Q: The target is peroxisomal protein 2 from Schizosaccharomyces pombe: MTHNTMLQRFNGLLEPTHLYIVSVVAYSACNRPDKISGIAKEAMEHVGPSIYPKLREALVKSSPLVGFPRTINSLREMTTNIPPPFPDEFARAADADIDTGKRGKIYFEKTYGKVTQRVLRSMQSSSLDLANIALDYAYGKVLSFNEVVSPLETSLMIIAALVPQDVNPQLRGHLKGALNHGATKEQVMSARNIALEISKECGIQFKGDIETL

The starting design is an antibody Fv: VH: EVQLVQSGAEVKKPGSSVKVSCKASGGTFSSYAISWVRQAPGQGLEWMGVIIPIFGTANYAQKFQGRVTITADESTSTAYMELSSLRSEDTAVYYCARDLWFGEDAFDIWGQGTLVTVSS VL: NFMLTQPHSVSESPGKTVTISCTRSSGSIDSNYVQWYQQRPGSAPTTVIYEDNQRPSGVPDRFSGSIDSSSNSASLTISGLKTEDEADYYCQSYDSSNYHVVFGGGTKLTVL

Modelled complex:
């Protein structure tokens, strides 16, 4: 039997919602937007139309990691090939009323735990501006918004975005960080292994072994 | 299995410089930080500094600021520590150690050590 | 800047339990992870405890690490002492304020 669906291909590694989030983000990071609509169709058939906003938000959340050009193309493939089952909304509208910078700092600190200051100073040693942009924009406005894609789901999405990019130091931090956000060791390793298999399919060449827990 | 292999022992005169190499085998170099730690005869471990290749930066202990230079060559997976203006109290075994800084705050792999003897 | 203070030496009989302390002079021991390294004569150090209380693969479970916030210290505990445990032991932590690594002065463990 050929393994034509993501569920068949990665049977039992993750629950379906997590599998589809990891899959669309991994293909987006590999610059394969052409794969995304097929996965989204499978996800809607198996989980139902409610997964569509989750997949869209997972792709949006991946943008600080994957980059805007690949994210734009991935979202376009999904929306042009699958009619959205619900009207799109400005998901972060309520953020205007809160301190997202503080939310992002708390999220960053939970991700990294006791190594938080070491990670922060490593970024600052290269660029103070980059460190501030990472905290205020990537963590503050994007990753710490968890009303559509949970902290656990966000951590699995981050792993899926990072594996194709061959960035072991950042991946190492987020493998551990996923545990801090409530993922099990099995969920973390499954997300990593799924993203690695997708990367190999897409022809990504790695300098060495990809980090594990 | 990753190993750190250091250059061989050296005998140096006071006032000269020494450059010790540390080659990583079985893994990528740019994914980790490399620290240098020395141990004078009968003494404890003393951290000298670190190279963080992903950010292209080195950070030095205050005691060695101005005398130590730590560099890395990604193409050969080799880190270097150069100590200048050598004195007899610089006689020590010099270790490199791998630091898993984004997920763990520990040295997981140590080089075999390089004895540097400073004598007239 | 802080210092980590260890006893100069400890000794205990085979089969017994020993604890080596590591006291931080300023700031909280809880602020940064504590690691423990074993160094046998003539050899490079090896890691026996990282992240306060985690063991690397291959380190026996008779090695354990702990943190005592009230005494501002970390401890390495070795139960069921064996003669091969005779070595120097160093604690280590990270000073986030200046990017410095701090080692304790080391403890010589004798198994008699």
């Amino acid at each position: 039997m050929t393994h034509n669906t993501m569920l068949q291909r990665f049977n039992g590694l993750l629950e379906p919602t997590h599998l589809y989030i990891v899959s669309v983000v991994a293909y987006s990071a590999c610059n394969r937007p052409d794969k995304i609509s097929g996965i989204a169709k499978e996800a809607m058939e198996h989980v139902g139309p409610s997964i569509y906003p989750k997949l869209r938000e997972a792709l949006v959340k991946s943008s600080p990691l994957v980059g805007f050009p690949r994210t734009i193309n991935s979202l376009r493939e999904m929306t042009t090939n699958i009619p959205p089952p619900f009207p799109d909304e400005f998901a972060r509208a309520a953020d205007a009323d809160i301190d997202t910078g503080k939310r992002g700092k708390i999220y960053f600190e939970k991700t990294y735990g006791k190594v938080t200051q070491r990670v922060l100073r490593s970024m600052q040693s290269s660029s103070l501006d980059l460190a501030n942009i990472a905290l205020d924009y990537a963590y503050g406005k994007v990753l710490s918004f968890n009303e559509v894609v949970s902290p656990l789901e966000t951590s699995l999405m981050i792993i899926a975005a990072l594996v194709p990019q061959d960035v072991n130091p950042q991946l190492r931090g987020h493998l551990k960080g996923a545990l801090n956000h409530g993922a099990t060791k099995e969920q973390v390793m499954s997300a990593r292994n799924i993203a690695l298999e997708i990367s190999k399919e897409c022809g990504i060449q790695f300098k060495g072994d990809i980090e594990t827990l | 299995e990753v190993q750190l292999v250091q250059s061989g022992a050296e005998v140096k005169k006071p006032g000269s410089s020494v450059k010790v190499s540390c080659k990583a085998s079985g893994g990528t170099f740019s994914s980790y930080a490399i620290s240098w730690v020395r141990q004078a005869p009968g003494q404890g471990l003393e951290w000298m500094g670190v190279i963080i290749p992903i950010f292209g930066t080195a950070n030095y202990a205050q005691k060695f600021q101005g005398r130590v230079t730590i560099t890395a060559d990604e193409s050969t997976s080799t880190a270097y520590m150069e100590l200048s203006s050598l004195r007899s109290e610089d006689t020590a075994v010099y270790y490199c150690a791998r630091d898993l800084w984004f997920g763990e705050d520990a040295f997981d792999i140590w080089g075999q050590g390089t004895l540097v003897t400073v004598s007239s | 800047n802080f210092m980590l203070t260890q006893p100069h030496s400890v000794s205990e009989s085979p089969g017994k339990t020993v604890t080596i302390s590591c006291t931080r002079s300023s700031g909280s021991i809880d602020s940064n992870y504590v690691q423990w390294y074993q160094q046998r004569p003539g050899s490079a150090p090896t890691t026996v405890i990282y992240e306060d209380n985690q063991r690397p693969s291959g380190v026996p479970d008779r090695f354990s690490g702990s943190i005592d916030s009230s005494s501002n210290s970390a401890s390495l505990t070795i139960s069921g002492l064996k003669t091969e445990d005779e070595a120097d032991y160093y604690c280590q932590s990270y000073d986030s304020s200046n990017y410095h690594v701090v080692f304790g002065g080391g403890t010589k463990l004798t198994v008699l």

How does it sit?

A: Numbering each chain sequentially, heavy-chain CDR3 lies against target Tyr112, Val115, Val119, Ser122, Pro169 and Arg172, and its Asp99 and Asp105 form salt bridges with target Arg118. The light chain meets the target from Lys114 to Arg121, and at Lys176. These structures and all the outcomes are computed predictions, not laboratory measurements.

Q: With that as the reference, what do light-chain Ser31Asp and Val101Trp do?

A: Predicted affinity probably falls, so the reference stays. Light-chain Trp101 reaches target Arg118, while light-chain position 31 still only grazes target Lys114. Hydrogen bonds appear elsewhere, but heavy-chain Asp99 loses its salt bridge and some CDR3 packing goes. Neither edit can be blamed alone.

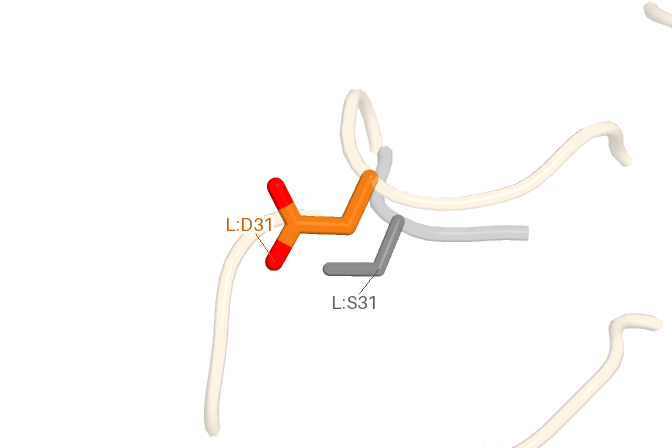
Light-chain Ser31Asp, old side chain gray and new orange, with no target residue (blue in close-ups) near enough to draw. Dashes in these pictures mark polar contacts in a single prediction; a bond that most other predictions lack is treated as absent in the text.

Q: What about heavy-chain Leu100Tyr, Trp101Leu and Phe102Trp?

A: This mutant is predicted to be strongly deleterious and is dropped. The original residues rest against target Tyr112, Val119, Ser122, Pro169 and Arg172. The mutant cannot be placed reliably, so no new contacts explain the loss.

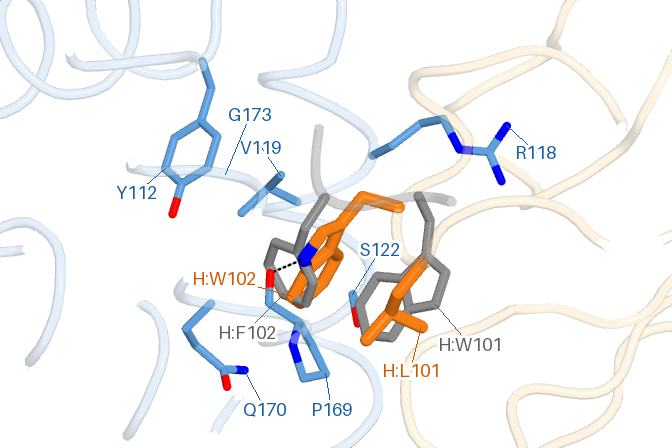
Heavy-chain Phe102Trp and Trp101Leu with target Tyr112, Val119, Ser122 and Pro169.

Q: And heavy-chain Val50Glu with Asn59Asp?

A: The pair is predicted to be neutral and is not kept. Neither position had a steady contact; now heavy-chain Glu50 brushes target Arg118 and heavy-chain Asp59 pairs with target Arg121. Losses elsewhere, including backbone hydrogen bonds to target Arg121 and Arg172, may offset the added charge pairing.

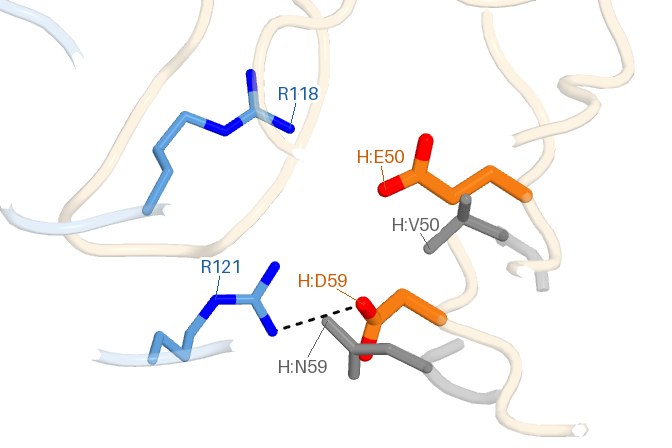
Heavy-chain Asn59Asp and Val50Glu with target Arg118 and Arg121.

Q: How about heavy-chain Thr28Arg and Ser31Asp with light-chain Tyr99His and Val101Trp?

A: The modelled interaction gets much stronger, making this the reference. Where threonine hardly reached, heavy-chain Arg28 forms a salt bridge with target Asp166 and hydrogen bonds to the target backbone at Gly208 and Asp209. Heavy-chain Asp31 adds a hydrogen bond to target Asn168. Light-chain His99 stays on target Arg121, and light-chain Trp101 leans on target Arg118, which valine did not engage. The wider footprint plausibly helps, but no single edit can take the credit.

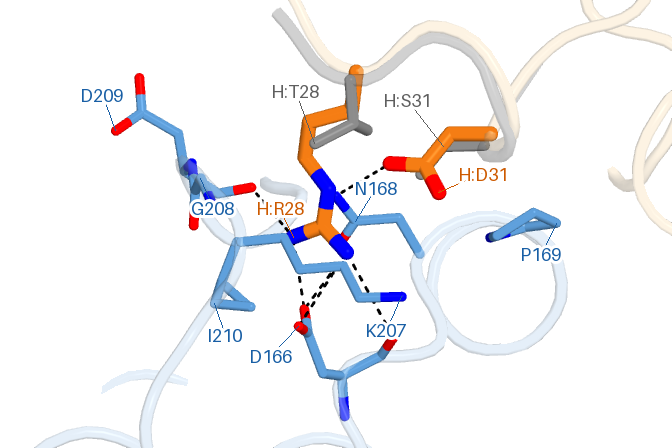
Heavy-chain Thr28Arg and Ser31Asp with target Asp166, Asn168, Pro169, Gly208 and Asp209.

Q: What does heavy-chain Phe102Trp do alone?

A: Predicted affinity holds level, and the reference is unchanged. Tryptophan's indole can donate a hydrogen bond, and it makes one with target Tyr112, where phenylalanine only packed. It also reaches target Ser122 and Met123, but heavy-chain Phe55 and Trp101 lose that serine, perhaps an even trade.

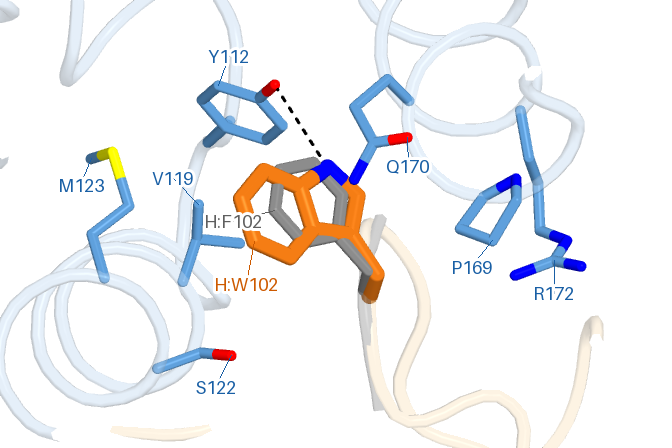
Heavy-chain Phe102Trp with target Tyr112, Val119, Ser122, Met123 and Pro169.

Q: And light-chain Tyr94Asp?

A: The modelled interaction gets weaker, so tyrosine stays. Its packing against target Arg118 gives way to a salt bridge, while heavy-chain Asp99 loses its own bridge to that arginine. Another carboxylate may simply compete for a charge that already has partners, at the cost of a useful ring.

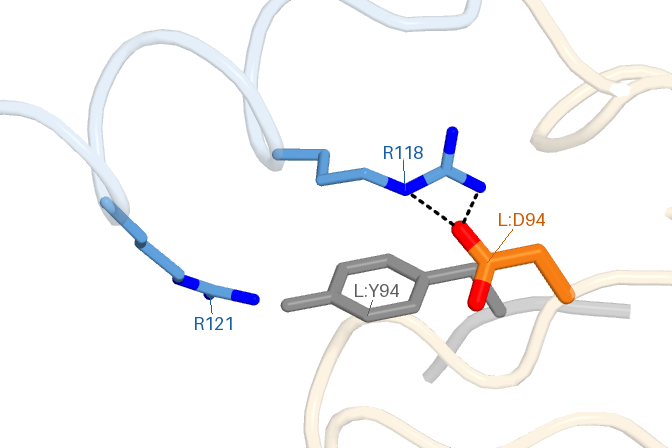
Light-chain Tyr94Asp with target Arg118 and Arg121.

Q: What happens with heavy-chain Glu104Tyr?

A: Predicted affinity rises, and this mutant becomes the reference. Glutamate formed a salt bridge with target Lys176; tyrosine lies against both that lysine and target Arg172. Backbone hydrogen bonds also link heavy-chain Tyr104 to target Arg118 and heavy-chain Gly103 to target Lys176. An aromatic face may suit these long basic side chains better than the charge did.

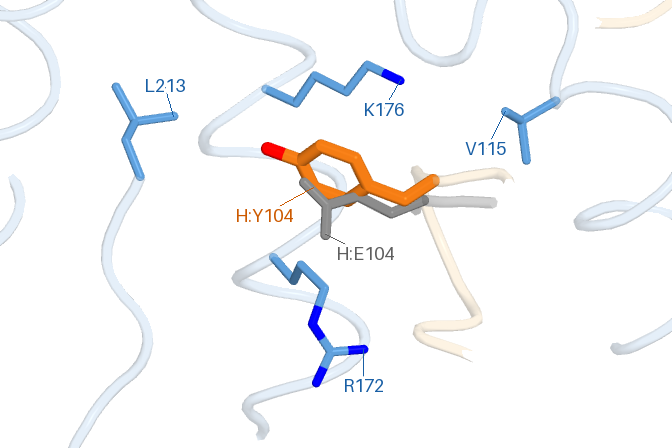
Heavy-chain Glu104Tyr with target Val115, Arg172, Lys176 and Leu213.

Q: What about heavy-chain Phe55Ser with light-chain Trp101Arg?

A: Predicted affinity falls sharply, and the pair is discarded. Heavy-chain Phe55 touched target Ser122, and light-chain Trp101 touched target Arg118. Removing both rings and putting a positive charge near that arginine could be responsible, but the mutant has no trustworthy placement to check this against.

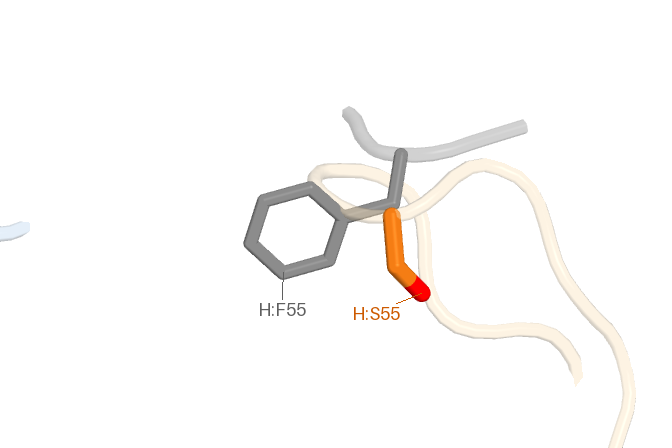
Heavy-chain Phe55Ser, the old binder overlaid on the new pose, with no target residue near enough to draw.

Q: And light-chain Ser31Asp alone?

A: It is predicted to be neutral, leaving the reference as it is. Either residue only skims target Lys114. Elsewhere, heavy-chain Thr57 gains a hydrogen bond to target Ser125, while light-chain His99 loses its bond to target Arg121.

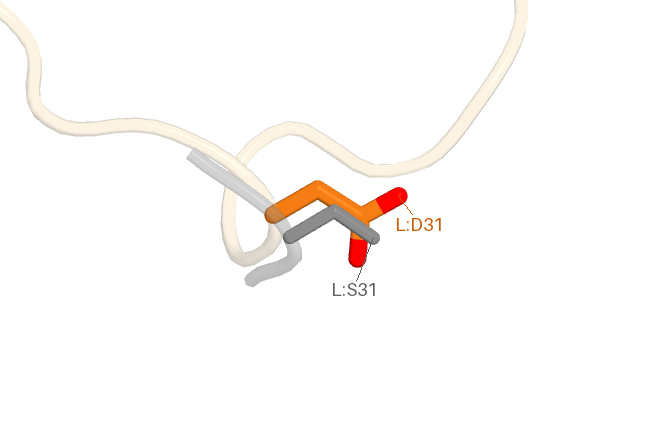
Light-chain Ser31Asp, with no target residue near enough to draw.

Q: What do heavy-chain Trp101Tyr and Phe102Trp do with light-chain Ser31Asp?

A: Together they are predicted to be slightly beneficial, and all enter the reference. Heavy-chain position 101 shifts from target Arg118 and Ser122 to target Pro169. Heavy-chain Trp102 hydrogen-bonds to target Tyr112 and adds packing against target Ser122, Met123 and Gln170. Light-chain Asp31 remains peripheral. The smaller ring may make room for its larger neighbour, though the tyrosine edit is not isolated.

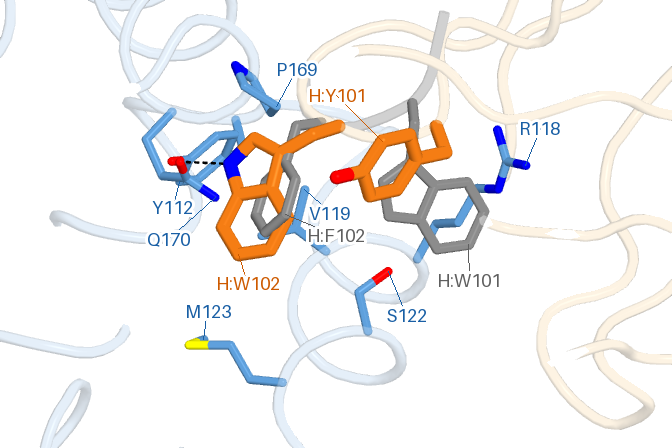
Heavy-chain Phe102Trp and Trp101Tyr with target Tyr112, Arg118, Ser122, Met123 and Pro169.

Q: How about heavy-chain Ile109Tyr with light-chain Asn32His?

A: The modelled interaction is about as strong as before, so neither is kept. Heavy-chain position 109 has no steady contact either way. Light-chain position 32 trades a glancing touch on target Lys114 for packing against target Gln117, to no evident advantage.

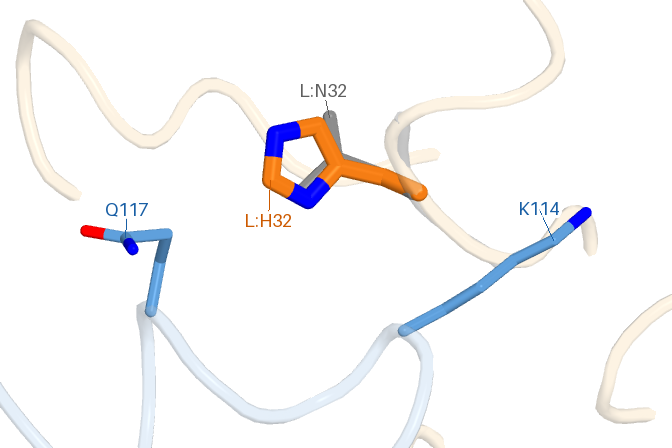
Light-chain Asn32His with target Lys114 and Gln117.

Q: And light-chain Asp31Glu?

A: Predicted affinity hardly moves, and aspartate stays. Even with the longer side chain, this position remains at the fringe of target Lys114.

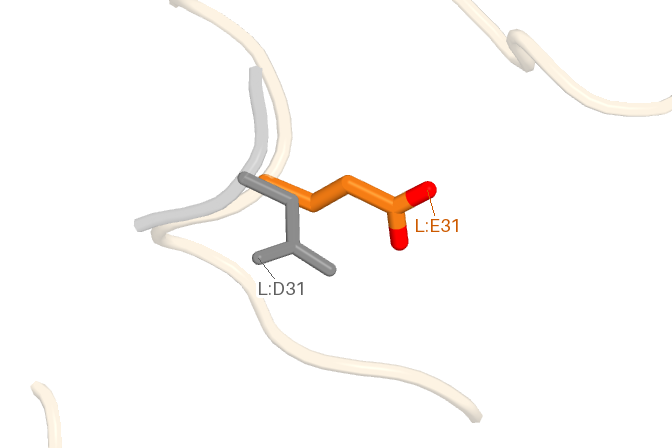
Light-chain Asp31Glu, with no target residue near enough to draw.

Q: What does light-chain Asp30Ala do?

A: This edit is predicted to be neutral and is not adopted. Aspartate scarcely met target Lys114, and alanine hydrogen-bonds to it through the backbone, suggesting the acidic side chain is dispensable.

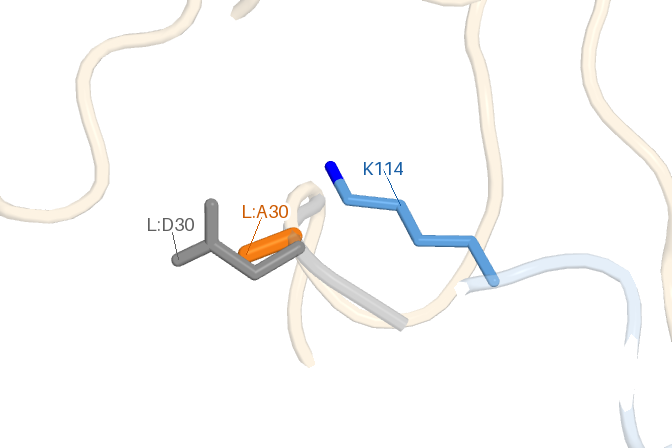
Light-chain Asp30Ala with target Lys114.

Q: And heavy-chain Asp105Gln with light-chain Asp30Ala?

A: The combination is predicted to be deleterious, so the reference stands. Heavy-chain Gln105 keeps contact with target Val115 and hydrogen-bonds to the backbone of target Lys114, but the salt bridge to target Arg118 is gone. Heavy-chain Arg28 also loses its bonds to the target backbone. Since the alanine edit alone is neutral, glutamine is the likely cause, plausibly through the missing charge.

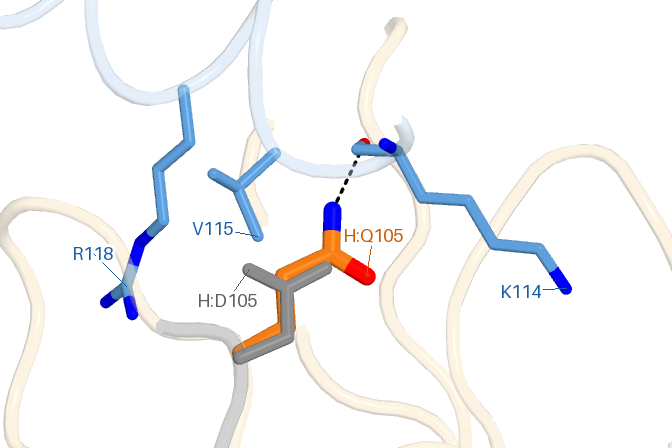
Heavy-chain Asp105Gln with target Lys114, Val115 and Arg118.

Q: Which design comes out best overall?

A: The current reference: VH: EVQLVQSGAEVKKPGSSVKVSCKASGGRFSDYAISWVRQAPGQGLEWMGVIIPIFGTANYAQKFQGRVTITADESTSTAYMELSSLRSEDTAVYYCARDLYWGYDAFDIWGQGTLVTVSS VL: NFMLTQPHSVSESPGKTVTISCTRSSGSIDDNYVQWYQQRPGSAPTTVIYEDNQRPSGVPDRFSGSIDSSSNSASLTISGLKTEDEADYYCQSYDSSNHHWVFGGGTKLTVL

It carries heavy-chain Thr28Arg, Ser31Asp, Trp101Tyr, Phe102Trp and Glu104Tyr, plus light-chain Ser31Asp, Tyr99His and Val101Trp. Its modelled interaction is much stronger than the starting design's, and its interface is confidently predicted.

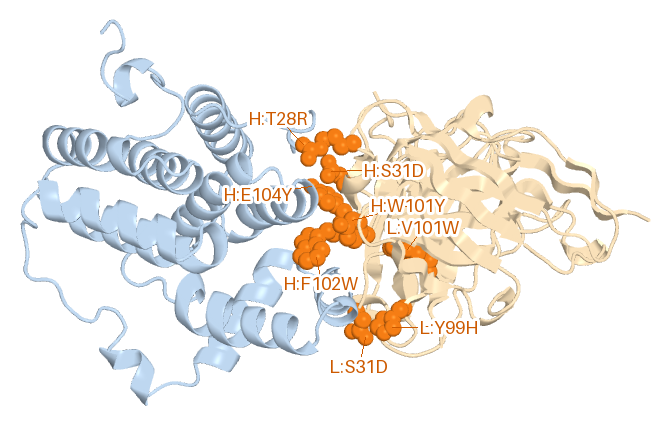
The final complex, target pale blue and binder pale orange, with side chains that differ from the start as orange spheres.

Q: What does this target want from a binder?

A: The predictions favor surrounding target Arg118 with acids at heavy-chain 99 and 105 and aromatic rings at light-chain 94 and 101. They favor aromatics at heavy-chain 101 and 102 over the target's Val119 and Pro169 patch, and tyrosine at heavy-chain 104 against target Arg172 and Lys176. Heavy-chain Arg28 and Asp31, reaching target Asp166 and Asn168, belong to the largest gain, though only as part of a group.

They disfavor neutralizing heavy-chain Asp105 or swapping the light-chain rings near target Arg118 for charged residues, and both mutants with the steepest predicted losses replace an interface ring with a nonaromatic residue, among other edits. Edits at light-chain 30 to 32 change little, and an extra salt bridge is no guarantee of higher predicted affinity.